Minibinder design against a Coffea O-methyltransferase dimerisation domain

Target, a plant O-methyltransferase dimerisation domain-containing protein from Coffea: MEKVENLVELREAQDYAGSQVFNFRKCASLKCAIELGIPDVIDQHGKPITISDLISALPINISKSIHIHRLMRFLSNVGFFVQQNEGYSLSTAGLLLLKNEPFNMRAFIYYVSDPIALKHWNFLTEWFENDDPSPFDTTHC

Starting binder, 67 residues: HGFTADEFELLGAEMDASADHGSPRLKKHLLEYAKIQARLLAETNVPPESARGRFLRRMVEIEKKLQ

Predicted structure:
């Protein structure tokens, strides 16, 4: 009994740790969605958009359509889109992805996902081991 | 629910470092974000002693620096 309860706790700890590490995929997926114009296409449609109509409106290679299905499900589960019987609409958080929203979070998404910003985090261990005053100095960018 | 007080302080410190050391592209994104946050401070009643209030005032200073 005690071993079974310890294994359940360990499994739950694995799920938690995995979810935390996977969070970088949420940011990358959001950046992809705003760069493809997905939130703006949904907004301009004026009603829930079918996945087929969404795909037709995006600047993508049609052979990649299955990946749009996966992207939309993922970001809906995260809370930016709402999947309905007739298609997808924007949640309140999804409204913050619109380029015309005055308080949008687009610049924040671009900031946290910037390739050079992400690169300096890869040198964080080296920075702790040296005497540079900032991780930016260590990244040699 | 959103950022804790500690998360606001960590994010603010990171953004200060980016304002000083970041690439032109990173600074452009940071400036755009800081402008929106400074406007949010001006248009809402955020308690000035709160972690969010301190963060928003930091965004005002970053906007001045990068503008």

The site was largely aromatic. Binder helix 1 lay against target F108, Y111, W121 and F136, while helix 2 ran from D114 past Y110 and Y111 to the F103 loop. Residues numbered above 100 belong to the target, and all others to the binder. All structures and binding effects here were computed, and none was measured. Each variant was built on and compared with the reference, the best design up to that point.

1. With H29F, I36Q, R39E and E43D, predicted affinity fell. On helix 2, F29 kept the histidine's packing on Y110 and Y111. Q36 and E39 still met F103, and Q36 added a hydrogen bond to the N104 backbone. Polar and acidic groups may have suited the F103 ring poorly. The starting design remained the reference.

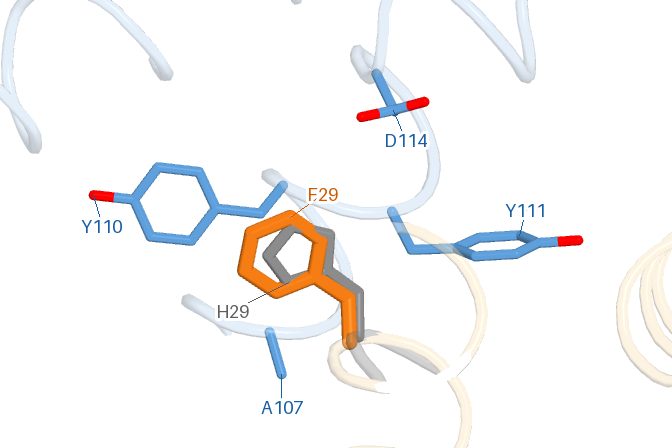
H29F beside target Y110 and Y111, with the old side chain gray, the new one orange and target residues blue. Throughout, dashed lines are the polar contacts of just the one model drawn; the discussion ignores those that don't recur across predictions.

2. L26K, I36T and R39V were predicted to weaken binding greatly. Near the start of helix 2, L26 had packed on Y111, D114, A117 and F136, but lysine kept only Y111 and A117. T36 merely grazed the F103 loop, although V39 still packed there. Both ends of the interface probably lost hydrophobic contact.

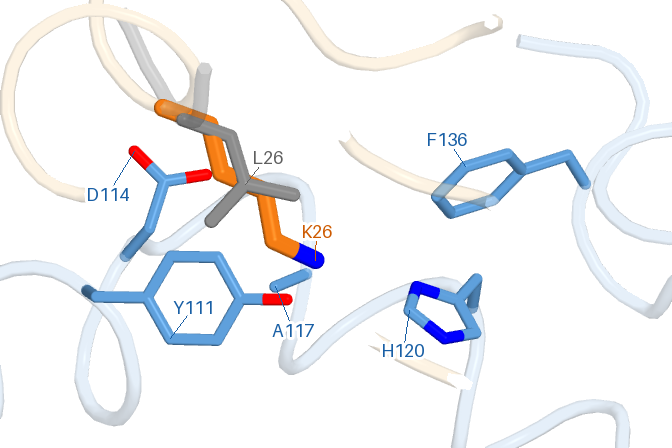
L26K among target Y111, D114, A117 and F136.

3. Computed binding went down with E14I, L30M and E43D. On helix 1, I14 packed on W121 but could not make the glutamate's hydrogen bond. M30 met Y111 as leucine had. Elsewhere, M15 left F108 and L26 traded F136 for I116, so the cost may have been spread across several positions.

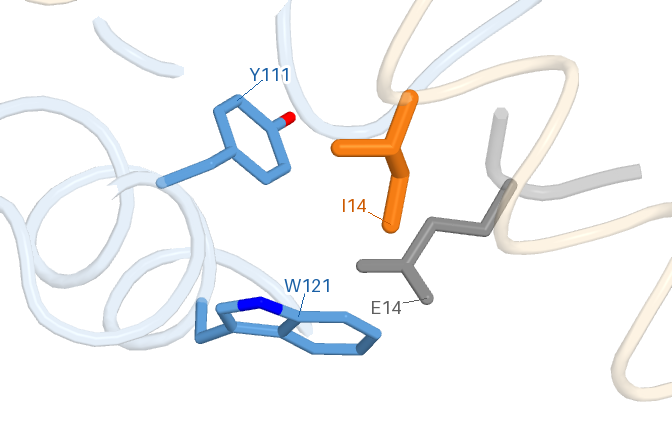
E14I near target Y111 and W121.

4. E14D, S18A, H29Y and Y33F raised predicted affinity, and this variant became the reference. D14 and A18 gave up hydrogen bonds to W121 and Y111 but kept their packing, and A18 also reached F136. Y29 presented a larger ring to Y110 and Y111, while F33 held M105 and F108 without A107. A better nonpolar fit plausibly outweighed the lost bonds, though no substitution was tested alone.

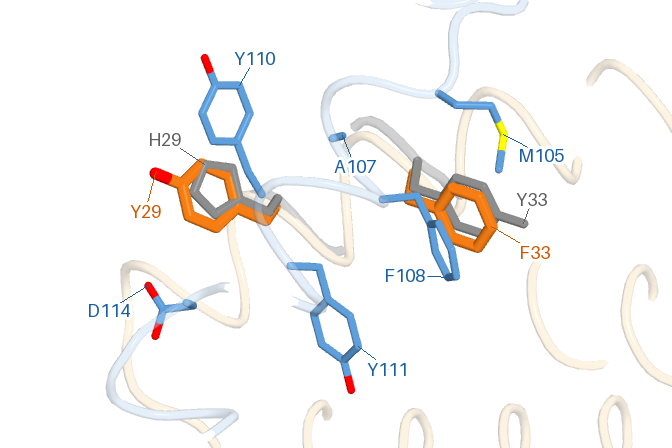
H29Y and Y33F with target M105, F108, Y110 and Y111.

5. The variant with A18P, G22L, R25W and L26W was predicted to bind far worse. W25 lost the salt bridge to D114, and P18 shifted from Y111 and F136 to S134, perhaps distorting helix 1. New contacts, L22 on F136 and a W26 hydrogen bond to the Y111 backbone, apparently did not compensate.

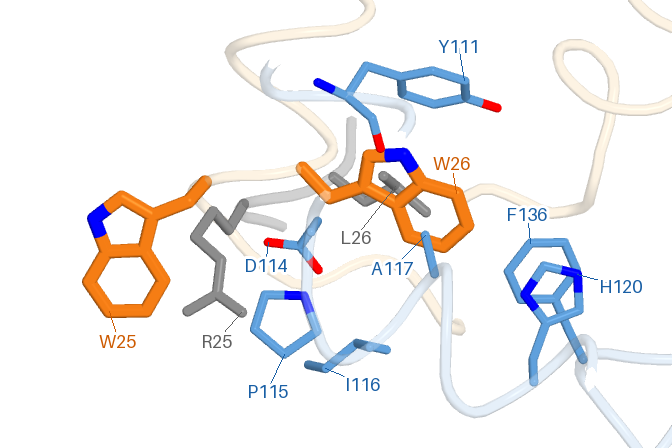
L26W and R25W near target Y111, D114, A117 and F136.

6. Predicted affinity increased with L10M, G22L and L30T, which were carried forward in a new reference. The contacts did not explain the gain. M10 had no stable target contact, loop residue L22 only brushed Y111, and T30 retained little of the leucine's packing on that ring. M15 and A18 also lost packing.

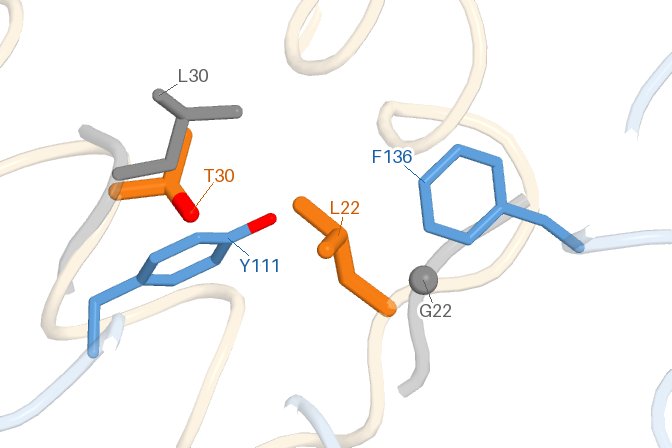
L30T and G22L with target Y111 and F136.

7. L11Y, D14M, H21A and L26W sent computed binding sharply down. No reliable complex was modelled, so the new contacts were unknown. The replaced residues had engaged F108, W121, D137 and the patch around A117, and disturbing them all together may have left too little to position the binder.

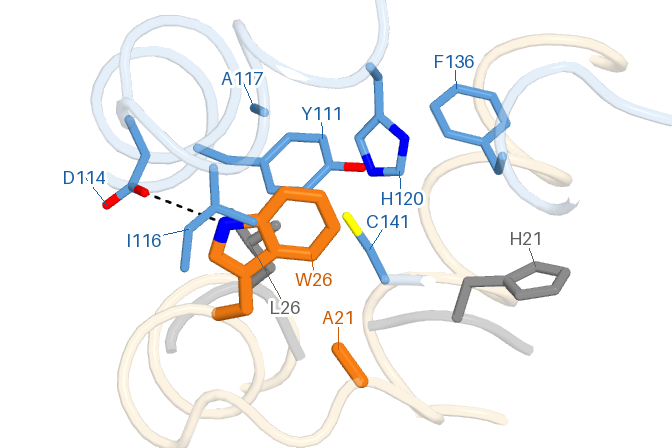
L26W and H21A with target Y111, I116, A117 and F136.

8. K27R, K28R and E63K left predicted affinity about the same, and the reference stood. These positions on helices 2 and 3 made no lasting target contact before or after, which probably explained their tolerance.

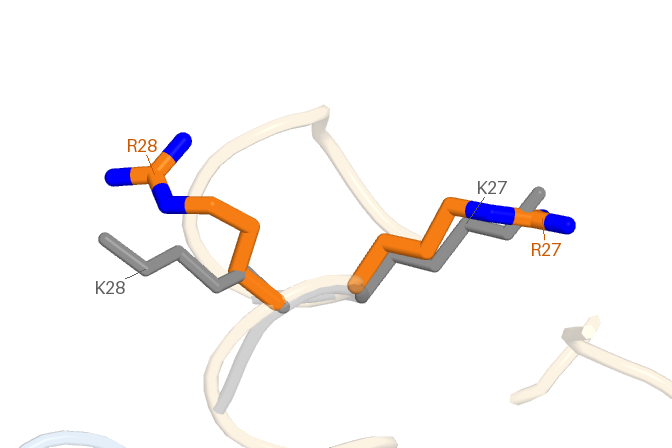
K27R and K28R, with no target residue close enough to be drawn.

9. Predicted affinity fell steeply with F3L, L22R, Y29V and I36V. The smaller valines lost Y110 at position 29 and N104 at position 36, suggesting that both needed longer reach. L3 no longer brushed F108. R22 and H21 reached the target's terminal C141, but H21 lost its hydrogen bond to D137.

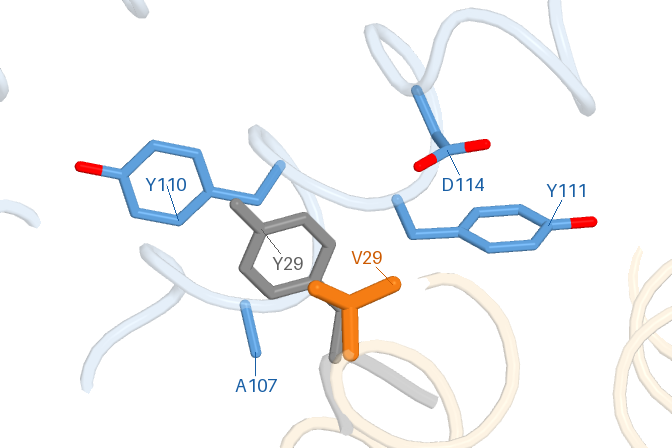
Y29V beside target Y110 and Y111.

10. A17I, A18K, S23N and L26V were predicted to bind much worse. V26 kept I116 and A117 but lost Y111 and D114. I17 stayed on F136, K18 moved from F136 to Y111, A117 and H120, and N23 packed on I116. H21 again lost D137, possibly because larger residues displaced the end of helix 1.

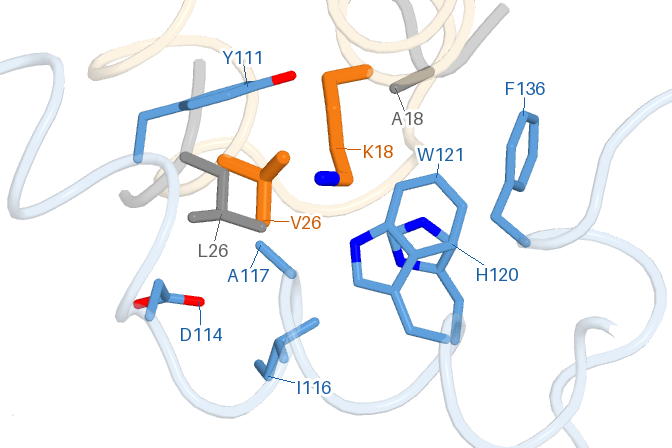
L26V and A18K among target Y111, I116, A117 and H120.

11. For A17P, L22V and R25V, predicted affinity decreased. Valine could not replace the arginine's salt bridge to D114, V22 only skimmed F136, and both P17 and A18 came off that ring. These losses seemingly outweighed new contacts from M15 and the D14 backbone to Y111.

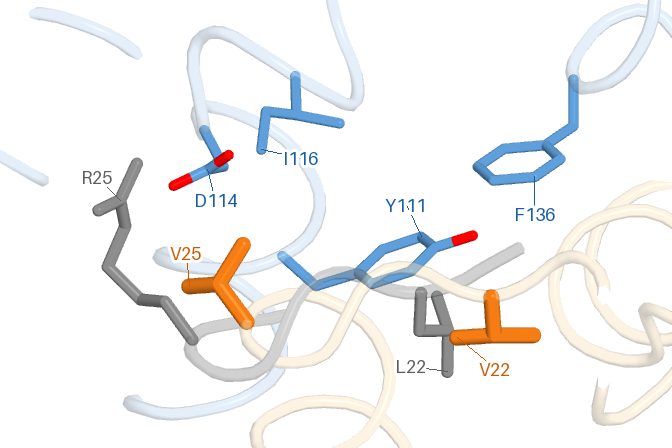
R25V and L22V near target D114 and F136.

12. Computed binding went down with A17L, I36L, R39L and L40N. L36 exchanged N104 for M105 and L39 added P102, but polar N40 largely let go of F103. L17 moved from F136 to S134, forming a backbone hydrogen bond. Reduced cover of the two phenylalanines was a plausible cause.

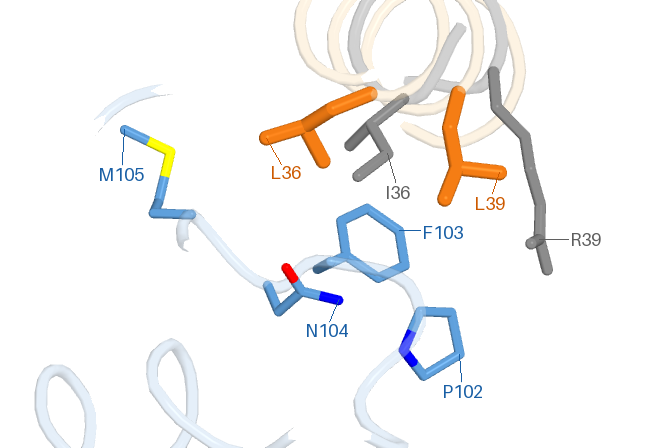
I36L and R39L with target P102, F103, N104 and M105.

13. D14E, Y29H, F33Y and I36V were predicted to weaken binding substantially. The first three restored starting residues and kept their packing partners, while V36 lost N104. That modest change hardly explained so large a drop, but the result was consistent with the gain in variant 4.

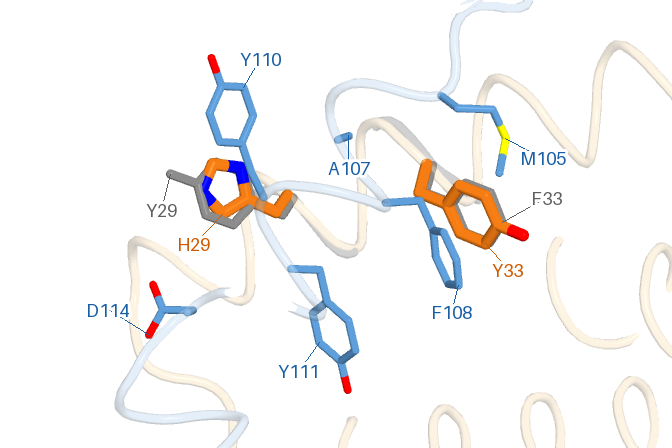
Y29H and F33Y with target M105, F108, Y110 and Y111.

14. With A17I, R25V and E43D, predicted affinity fell a long way. I17 packed on S134 as well as F136, but H21 lost D137, and V25 gave up the D114 salt bridge. D43, like the glutamate, scarcely reached F103. Releasing both target aspartates probably mattered most.

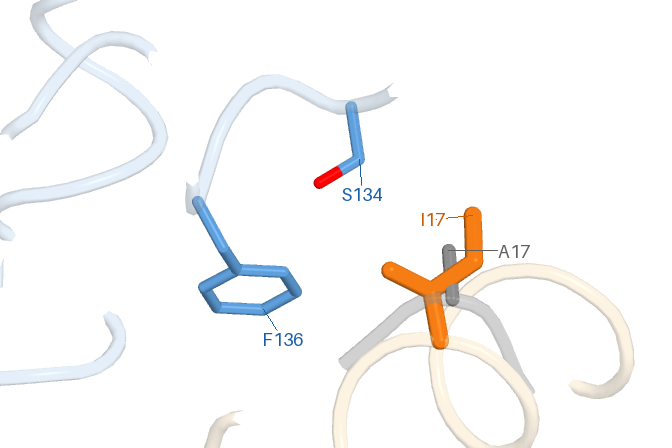
A17I beside target S134 and F136.

15. A18S, R25E, Y29H and E49D lowered predicted affinity. S18 gained a hydrogen bond to Y111, but H29 lost that ring, and L26 lost I116. E25 made no lasting contact, as might be expected of an acid near D114. D49 stayed away from the target.

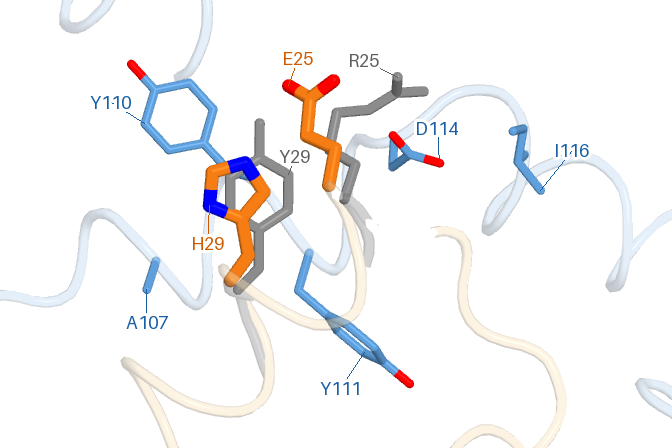
Y29H and R25E with target Y110, Y111 and D114.

16. L11Y, A17V and R25K were predicted to bind far worse. Each kept its partner: Y11 on F108, V17 on F136 and K25 in a salt bridge with D114. However, H21 lost D137, as it had in both A17I variants. Branching next to the backbone at position 17 may have pushed the neighbouring loop aside.

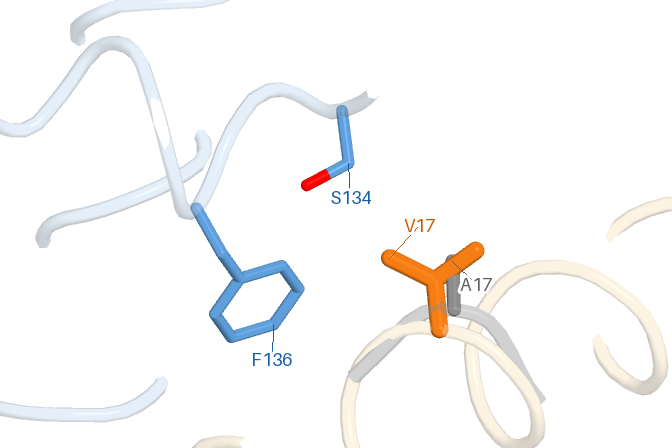
A17V beside target S134 and F136.

17. Computed binding was essentially unchanged by A18S, H21K, T30L and E43R, which were not kept. K21 lost the histidine's packing on F136 but formed a salt bridge with D137 and a hydrogen bond to S134, suggesting that lysine could fill this role. S18 stayed on F136. L30 packed on Y111 and R43 on F103, without net benefit.

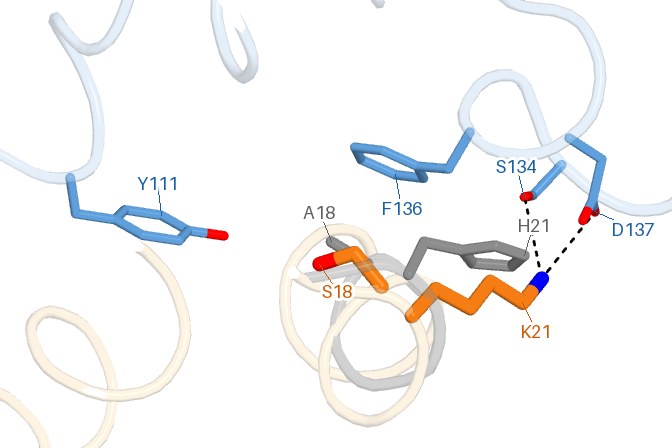
H21K and A18S with target Y111, S134, F136 and D137.

18. L26Q, Y29N and I36V caused a large decrease in predicted affinity. Q26 retained only I116, N29 lost Y110, and V36 lost N104. Polar or smaller side chains probably left the hydrophobic surface beneath helix 2 poorly covered.

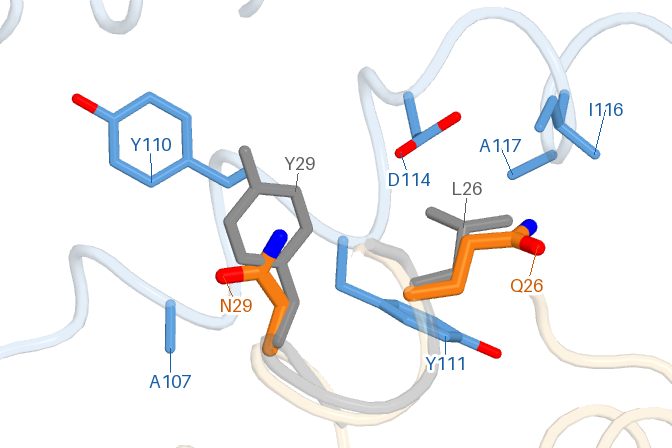
L26Q and Y29N among target Y110, Y111, I116 and A117.

Variant 6 was the best design overall and was predicted to bind far better than the start, with a confidently modelled interface. It carried L10M, E14D, S18A, G22L, H29Y, L30T and Y33F.

Final binder: HGFTADEFEMLGADMDAAADHLSPRLKKYTLEFAKIQARLLAETNVPPESARGRFLRRMVEIEKKLQ

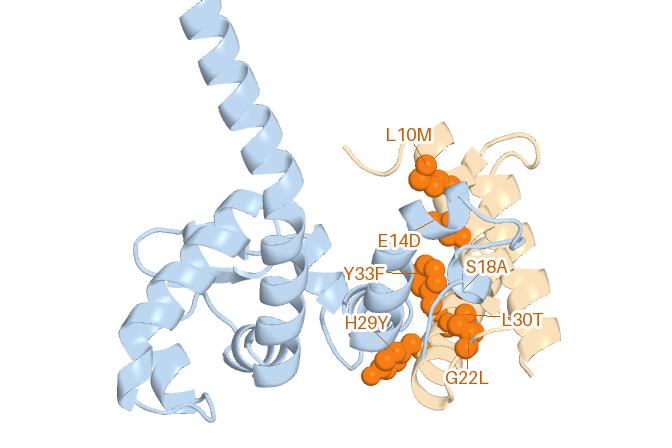
The final complex, with the target pale blue, the binder pale orange and side chains that differ from the start as orange spheres.

Because substitutions came in groups, the preferences at individual positions were inferences. The predictions favored a hydrophobic helix 2: leucine at 26 against Y111, I116 and A117, tyrosine at 29 across Y110 and Y111, phenylalanine at 33 on M105 and F108, and I36, R39 and L40 around F103. On helix 1 they favored L11 on F108, D14 on W121, and small residues at 17 and 18 against F136. They also favored partners for both target aspartates, with arginine at 25 for D114 and histidine or lysine at 21 for D137.

The changes to avoid, on these predictions, were replacing L26, shortening residue 29 or 36, removing R25, putting tyrosine at 11 or proline at 17 or 18, and enlarging A17, especially to valine or isoleucine.